# Replacements at a minibinder interface on a bacterial monooxygenase-domain protein

The target is a bacterial copper type II ascorbate-dependent monooxygenase C-terminal domain-containing protein, and the binder is a 92-residue minibinder.

Target sequence: MYAASTVVFRIPPGKADYAVKAQHRFQRDGLLLSLQPHMHYRGKSFRYEAQYPDGRKELLLNVPDYDFNWQHKYVFAEPKWLPRGTTLRAIGVYDNSAANPYNPDPTKEVFFGLQSEEEMFIGYFGVIWNAPKSAAKD

Starting binder sequence: GREENFIVYYPLFDGAVLFILELIEVDEDDPDPVPIYIEFPADDLEHVREVAEEYRAEGYVVNLLVQVGRGEFRRITLEQAEAIVARIEAER

Structure prediction before any mutation:
Amino acid sequence: MYAASTVVFRIPPGKADYAVKAQHRFQRDGLLLSLQPHMHYRGKSFRYEAQYPDGRKELLLNVPDYDFNWQHKYVFAEPKWLPRGTTLRAIGVYDNSAANPYNPDPTKEVFFGLQSEEEMFIGYFGVIWNAPKSAAKD
Amino acid sequence: GREENFIVYYPLFDGAVLFILELIEVDEDDPDPVPIYIEFPADDLEHVREVAEEYRAEGYVVNLLVQVGRGEFRRITLEQAEAIVARIEAER
């Protein structure tokens, strides 16, 4: 399991739309199997984008209503082959306002931490490295 | 540049994050872009240098960060990063 993740965030008290981005550039051809966003109670939305070596962008997954209590692993129906040089970008938004019904405490400045009242930003992805694009050809 | 005294949040085992690249897109239509982060372990400083140069060549502003406290990060130079690695290795 690999990740596009970061600990570099400091979510202000009451901030309703705090965005975080992290990415991972493939150093090898990869067969992408799954995506699993991970944030805690302040997680509002999460998406993955691929940017290919030629610069073309593709939305891979959009979770517009993230819910820590209903976290999903998103498995591709057909594994997605991505060439070396592809950037997998994770983009998430937190809601640290009092309007978020799941927010443990909207008066706190929030950092990375292991406890659910702290936060995480992890764009997990399942991948098999060094996979040939046409290995299944007859 | 001059070395500064600061406390670095220093990982105790292989694979733990020590160095962070902060990428800032330069876009006339977005004067305050959300930074993009890439995290690296301590023993990967040569890879940090390579990745930073790749992104600079693509037009990003690239800053190198270390963690100096809970939720606190400091911009450092590659020279400072080399000194941090050398000090860590000398203590092993």
């Amino acid at each position: 399991m690999y990740a596009a993740s970061t600990v570099v965030f400091r979510i202000p008290p009451g901030k309703a739309d705090y965005a975080v981005k992290a990415q991972h550039r493939f150093q090898r051809d990869g067969l992408l199997l799954s995506l699993q966003p991970h944030m805690h109670y302040r997680g509002k939305s999460f998406r993955y984008e691929a940017q290919y070596p030629d610069g073309r962008k593709e939305l891979l997954l959009n979770v517009p209503d993230y819910d820590f209590n209903w976290q999903h692993k998103y498995v591709f129906a057909e594994p997605k082959w991505l060439p070396r040089g592809t950037t997998l970008r994770a983009i998430g938004v937190y809601d640290n306002s009092a309007a978020n019904p799941y927010n443990p405490d909207p008066t706190k400045e929030v950092f990375f931490g292991l406890q659910s009242e702290e936060e995480m930003f992890i764009g997990y992805f399942g991948v098999i490295w060094n996979a040939p694009k046409s290995a299944a050809k007859d | 540049g001059r070395e500064e005294n600061f406390i670095v949040y220093y990982p105790l085992f292989d694979g733990a994050v020590l160095f962070i690249l902060e990428l800032i897109e330069v876009d006339e239509d977005d004067p305050d872009p959300v930074p993009i982060y890439i995290e690296f372990p301590a023993d990967d400083l040569e890879h940090v240098r390579e990745v930073a140069e790749e992104y600079r060549a693509e037009g990003y502003v690239v800053n190198l960060l270390v963690q100096v406290g809970r939720g606190e990060f400091r911009r450092i130079t590659l020279e400072q990063a080399e000194a941090i690695v050398a000090r860590i290795e000398a203590e092993r």

## The site and the starting contacts

The site combines target strands carrying Thr6, Lys21, Gln23, Arg25 and Arg89 with loops that include Val7, Val8 and the stretch from Phe111 to Glu118. It offers positive charge, polar groups and exposed hydrophobic surface close together.

Binder strand 2 lies at the center. Its Ile36 rests against target Lys21, Ala22, Gln23 and Arg89, while Tyr37 pairs backbone to backbone with Lys21 and Gln23. Binder helix 2 faces Arg25, with Glu58 forming a salt bridge to it. Binder Phe73 covers target Val7 and Val8, and binder Arg70 pairs with target Glu118.

Every structure here is a computed model, and every binding outcome is inferred from such models; nothing has been measured. Each trial is compared with the parent sequence, meaning the best design so far.

## Helix 2 and strand 2

Trial 1 is p.Glu54Arg, on binder helix 2. In the parent sequence, Glu54 makes only slight contact with target Arg25. When p.Glu54Arg is modeled, the complex with the target is strongly destabilized, by prediction, and the parent sequence stays. The model does not place Arg54 reliably. A likely reason is charge: the replacement puts a positive side chain near the positive Arg25, where a negative one stood.

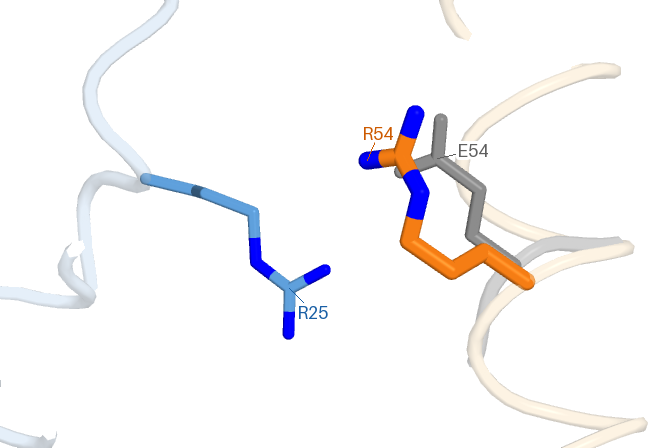
Close-up of p.Glu54Arg, with the old side chain in gray, the new one in orange and target Arg25 in blue. These views use one predicted model apiece and draw its polar contacts as dashes; the text goes by what most predictions agree on, which may be fewer bonds.

Trial 2 is p.Tyr37Ala, on binder strand 2. Tyr37 lies against target Thr6 and Val8, and its backbone hydrogen-bonds with the backbones of Lys21 and Gln23. When p.Tyr37Ala is introduced into the parent sequence, predicted binding to the target is weakened, so the replacement is dropped. No dependable position emerges for Ala37. Alanine lacks the aromatic ring, and the loss of that surface probably costs contact with Thr6 and Val8.

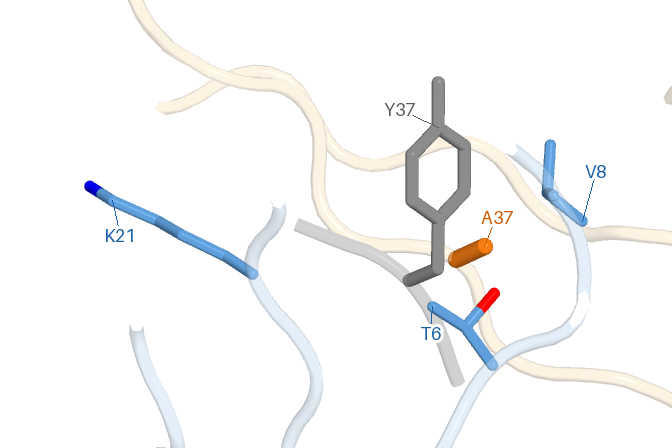
Close-up of p.Tyr37Ala with target residues Thr6, Val8 and Lys21.

Trial 3 is p.Glu39Tyr, also on strand 2. The Glu39 side chain hydrogen-bonds to target Thr6 and to the backbone of target Val7, and it also rests against Thr6. p.Glu39Tyr versus the parent sequence: much weaker, as predicted. The parent sequence is kept. The placement of Tyr39 is uncertain, but tyrosine is bulkier and has no carboxylate, which plausibly disturbs this polar contact.

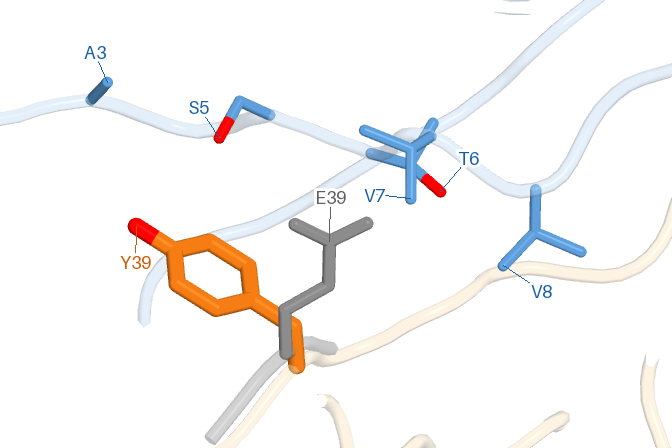
Close-up of p.Glu39Tyr with target residues Ala3, Ser5, Thr6, Val7 and Val8.

## Strand 1, the Arg70 loop and strand 4

Trial 4 combines p.Leu23Tyr on binder strand 1 with p.Arg70Glu in a binder loop. Leu23 makes marginal contact with target Gln23, whereas Arg70 lies against target Phe111 and forms a salt bridge with target Glu118. When the pair is modeled, the complex with the target is predicted to be strongly destabilized, and neither replacement is carried forward. Neither new side chain has a trustworthy position. Glu70 would bring negative charge toward Glu118, a likely contributor, but the trial cannot separate the two effects.

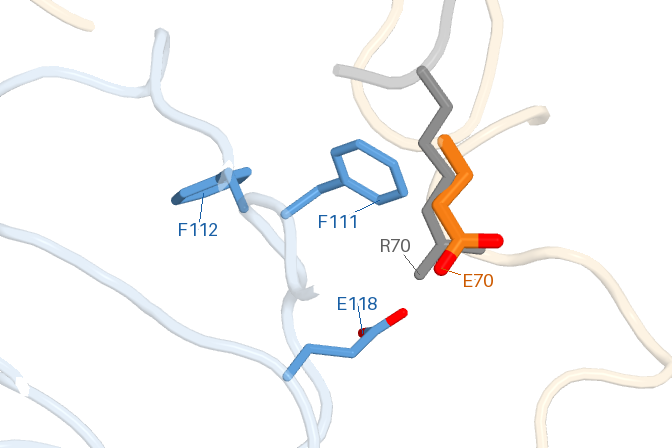
Close-up of p.Arg70Glu with target residues Phe111, Phe112 and Glu118.

Trial 5 is p.Phe73Tyr, on binder strand 4. Phe73 sits against target Val7 and Val8. When p.Phe73Tyr is introduced into the parent sequence, binding to the target is predicted to weaken, and Phe73 is retained. The model leaves the pose of Tyr73 unresolved. Tyrosine keeps the ring but adds a polar hydroxyl, which may suit a contact with two valines less well.

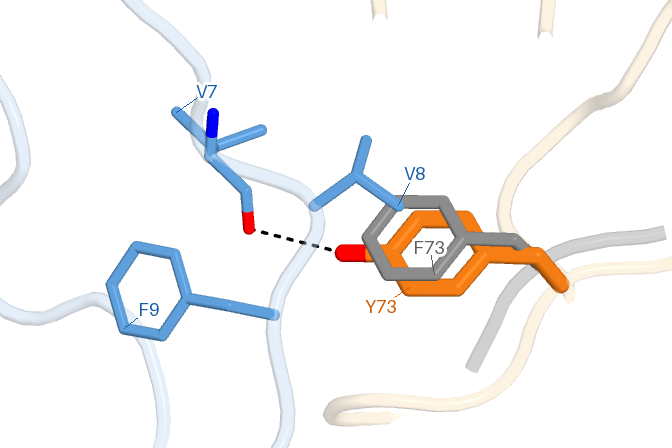
Close-up of p.Phe73Tyr with target residues Val7, Val8 and Phe9.

## Strand 2 and its neighbors

Trial 6 returns to position 39 with p.Glu39Val. The parent glutamate still holds its hydrogen bonds to target Thr6 and the Val7 backbone. p.Glu39Val versus the parent sequence: much weaker, in the computed comparison. Glu39 remains. Val39 cannot be placed with confidence, yet its side chain is unable to hydrogen-bond, so losing the polar contacts is a reasonable explanation.

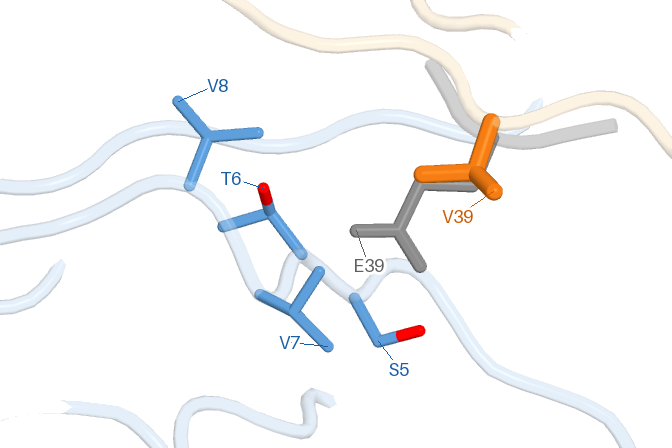
Close-up of p.Glu39Val with target residues Ser5, Thr6, Val7 and Val8.

Trial 7 is p.Leu65His, on binder strand 3. Leu65 only grazes target Val8. When p.Leu65His is modeled, the complex with the target is destabilized, according to the prediction, and the parent sequence is unchanged. His65 has no lasting contact with the target. Elsewhere, binder Glu39 now reaches Val8 and the Arg70 side chain hydrogen-bonds to the Phe112 backbone, but Ile36 loses Ala22, and Tyr37 loses Thr6 and its backbone link to Lys21. Swapping a hydrophobic side chain for a more polar one may disturb the neighboring strand.

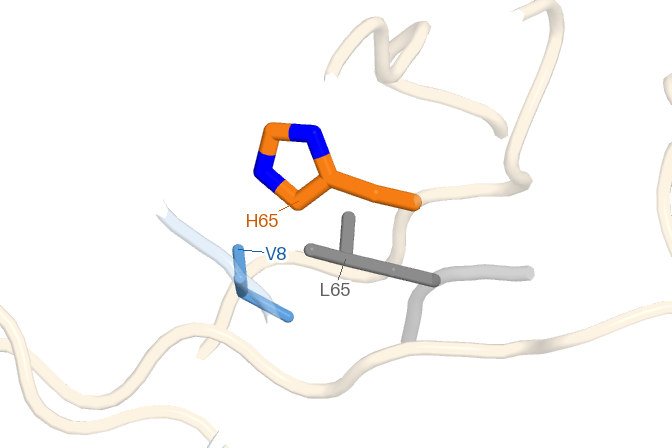
Close-up of p.Leu65His with target Val8.

Trial 8 joins p.Glu39Ala on strand 2 with p.Glu72Trp on strand 4. Glu39 bonds to Thr6 and the Val7 backbone as before, while Glu72 has a fleeting contact with target Arg10. When both are introduced into the parent sequence, predicted binding to the target is greatly weakened, and both are discarded. Neither new residue settles into a clear pose. The pair removes two negative charges, one of them near a target arginine, but the share owed to each replacement is unknown.

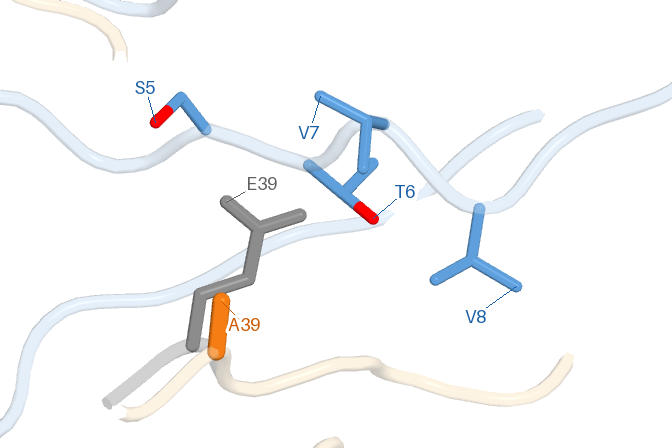
Close-up of p.Glu39Ala with target residues Ser5, Thr6, Val7 and Val8.

Trial 9 is p.Glu39Asp. This replacement keeps the negative charge on a shorter side chain, at the position that contacts Thr6 and Val7. p.Glu39Asp versus the parent sequence: stronger, by prediction. Asp39 joins the parent sequence. It reproduces every listed contact of Glu39, so the contacts show why it is tolerated but not why it is better. A closer fit of the smaller acid is possible.

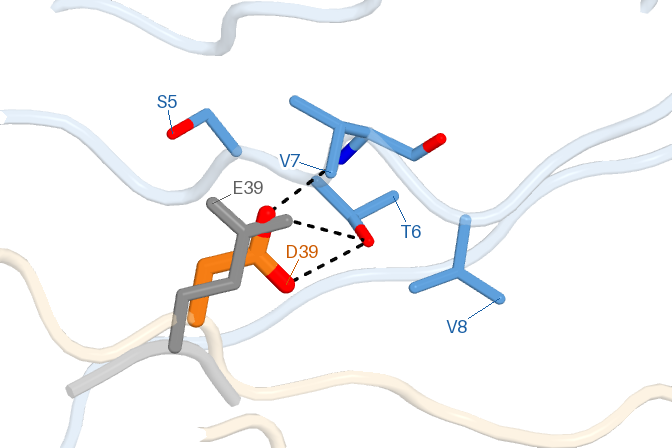
Close-up of p.Glu39Asp with target residues Ser5, Thr6, Val7 and Val8.

Trial 10 is p.Tyr37Gln, beside the new Asp39. Tyr37 touches Thr6 and Val8 and pairs through its backbone with Lys21 and Gln23. When p.Tyr37Gln is modeled, the complex with the target is expected to be strongly destabilized, and Tyr37 stays. Gln37 still meets Thr6 and Val8 and keeps the backbone link to Lys21, but the one to Gln23 is gone. Glutamine also lacks an aromatic ring, which probably makes its remaining contacts poorer.

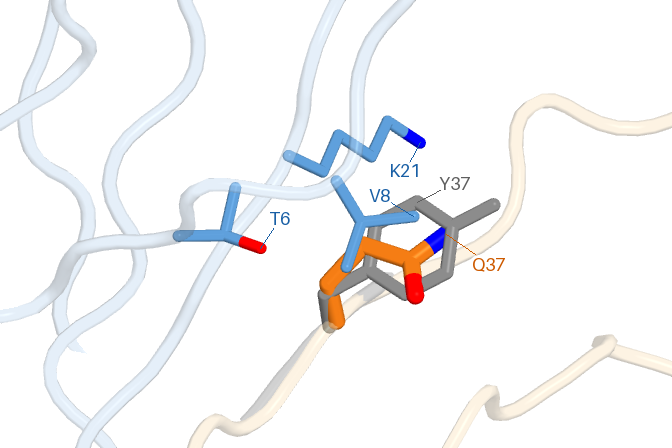
Close-up of p.Tyr37Gln with target residues Thr6, Val8 and Lys21.

## The N-terminal loop and strand 1

Trial 11 pairs p.Leu12Phe in a binder loop with p.Ile20Thr on strand 1. Leu12 has no stable contact with the target, while Ile20 lies against target Val8. When the two are introduced into the parent sequence, predicted binding to the target is improved, and both are carried forward. Phe12 now meets target Val7 and Phe112, and Thr20 retains the contact with Val8. The added aromatic surface is a plausible source of the gain, though the replacements are not tested apart.

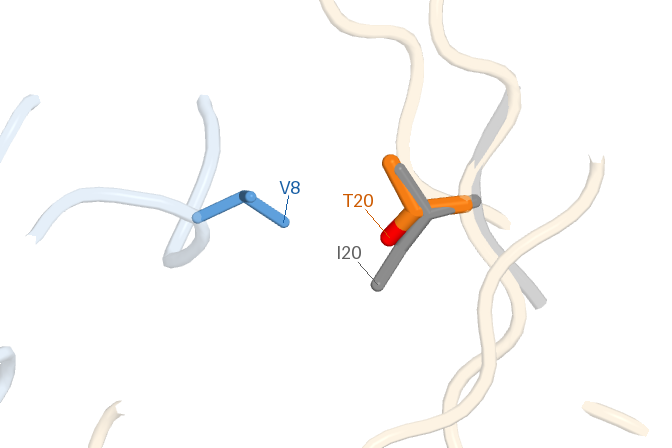
Close-up of p.Ile20Thr with target Val8.

Trial 12 is p.Val8Pro, in the binder's N-terminal loop. Binder Val8, not to be confused with target Val8, has no steady contact with the target. p.Val8Pro versus the parent sequence: stronger, in the model's estimate. Pro8 becomes part of the parent sequence. It does not touch the target either, but binder Phe13 gains contact with target Leu114. Proline is a rigid residue and may favor a helpful loop shape; the contacts alone do not establish this.

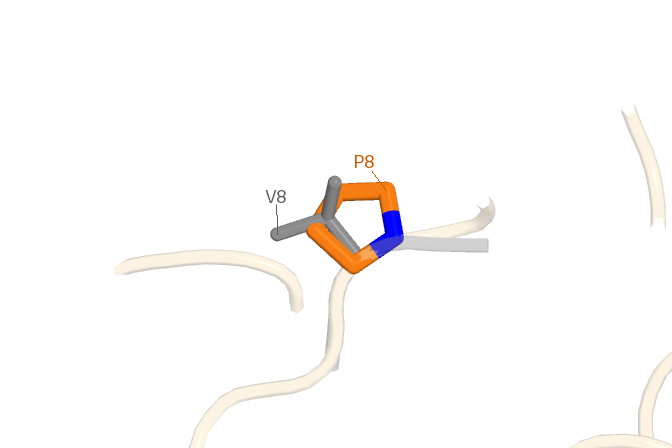
Close-up of p.Val8Pro, with no target residue close enough to be drawn.

Trial 13 combines p.Phe13Asp in the same loop with p.Tyr37Glu on strand 2. Phe13 lies against target Phe112 and Leu114, and Tyr37 keeps its contacts with Thr6, Val8, Lys21 and Gln23. When both are modeled, the complex with the target is predicted to be destabilized, and the parent sequence stands. Asp13 has only faint contact with Phe112, Gly113 and Leu114. Glu37 still meets Thr6 and Val8 but loses the backbone link to Gln23. Both replacements exchange an aromatic side chain for a charged one, a likely handicap, but their separate costs are unresolved.

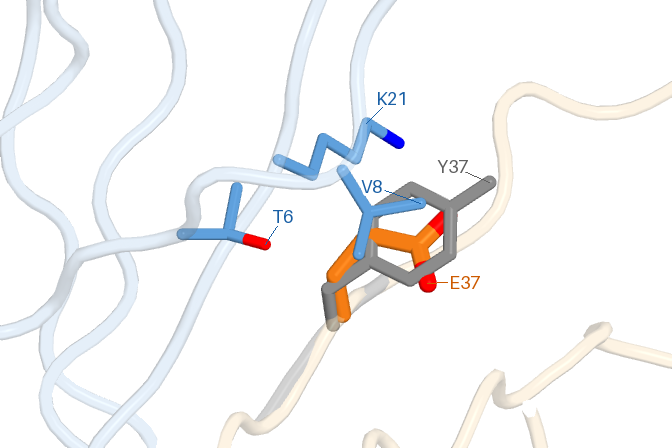
Close-up of p.Tyr37Glu with target residues Thr6, Val8 and Lys21.

## Helix 3, strand 2 and helix 1

Trial 14 is p.Ala83Glu, on binder helix 3. Ala83 has no steady contact with the target. When p.Ala83Glu is introduced into the parent sequence, predicted binding to the target is left essentially unchanged, and Ala83 is kept. Glu83 makes no steady contact either, consistent with a position outside the interface.

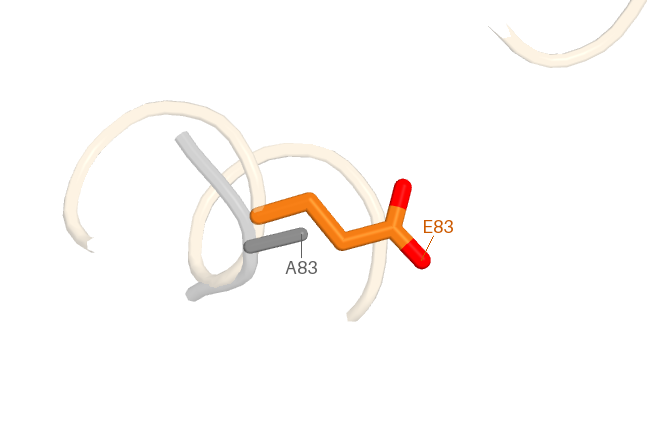
Close-up of p.Ala83Glu, with no target residue close enough to be drawn.

Trial 15 joins p.Tyr37Ala and p.Asp39Val on strand 2. Tyr37 supplies its ring and backbone pairing, while Asp39 hydrogen-bonds to Thr6 and the Val7 backbone. The double replacement versus the parent sequence: much weaker, as computed. Both parent residues remain. Ala37 keeps both backbone links but loses Val8, and Val39 keeps only its contact with Thr6. Binder Val34 gains target Val20. Loss of the ring and the acid together probably outweighs that gain, with no way to divide the cost here.

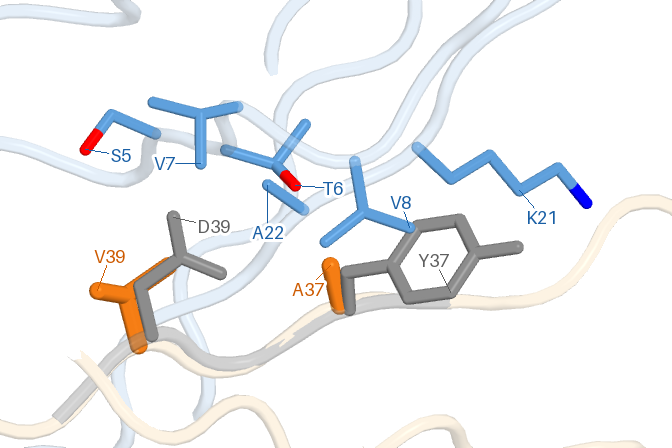
Close-up of p.Tyr37Ala and p.Asp39Val with target residues Ser5, Thr6, Val7, Val8, Lys21 and Ala22.

Trial 16 is p.Phe6Pro, on binder helix 1. Phe6 makes no steady contact with the target. When p.Phe6Pro is modeled, the complex with the target is predicted to be unaffected, and Phe6 is retained. Pro6 is equally free of steady contacts, which fits the small effect.

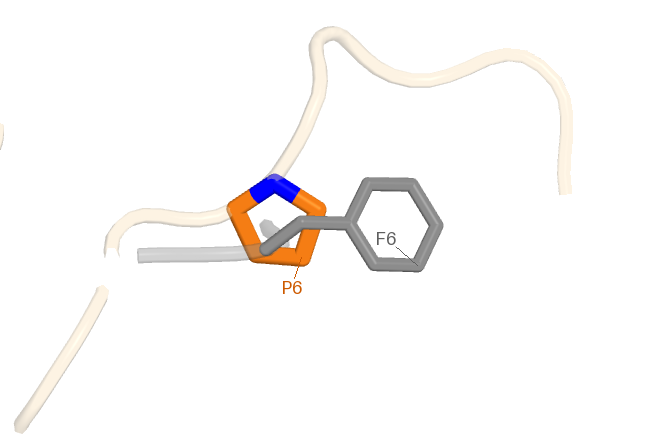
Close-up of p.Phe6Pro, with no target residue close enough to be drawn.

## The final interface

The overall best is the parent sequence formed in trial 12. It carries p.Val8Pro, p.Leu12Phe, p.Ile20Thr and p.Glu39Asp, and its predicted binding is far stronger than that of the starting design.

Final binder sequence: GREENFIPYYPFFDGAVLFTLELIEVDEDDPDPVPIYIDFPADDLEHVREVAEEYRAEGYVVNLLVQVGRGEFRRITLEQAEAIVARIEAER

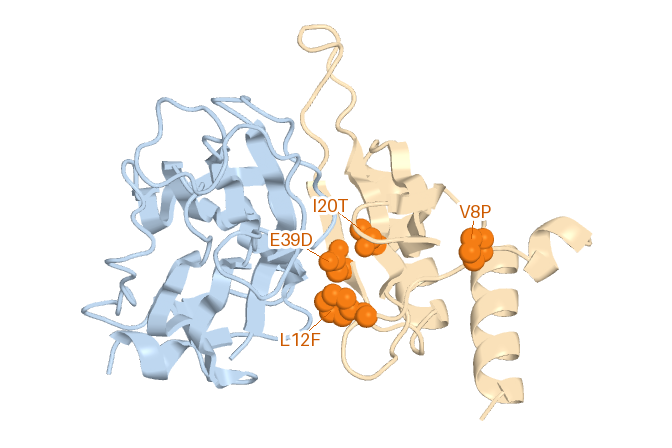
The whole final complex, with the target in pale blue, the binder in pale orange and the side chains that differ from the start as orange spheres.

## What this target wants from a binder

The predictions favor a short acid at position 39, facing target Thr6 and the Val7 backbone. Aspartate is preferred to glutamate, and tyrosine and valine each fare much worse alone. Position 37 favors tyrosine: alanine and glutamine both weaken predicted binding alone, even though glutamine keeps much of the contact.

Around target Val7 and Val8, phenylalanine is favored over tyrosine at position 73, and leucine over histidine at position 65. Aromatic residues at positions 12 and 13 appear to suit the surface near Phe112 and Leu114, although both were changed only alongside other residues. Threonine at position 20 is compatible with the best design, but its own effect is unknown.

Charge should complement the target. Acids at positions 54 and 58 face Arg25 in the final model, and arginine at 54 is strongly disfavored. Arg70 pairs with Glu118, so a negative residue there looks risky, with the doubt left by a paired trial. Proline at position 8 is favored without touching the target, while the replacements tried at positions 6 and 83 change little.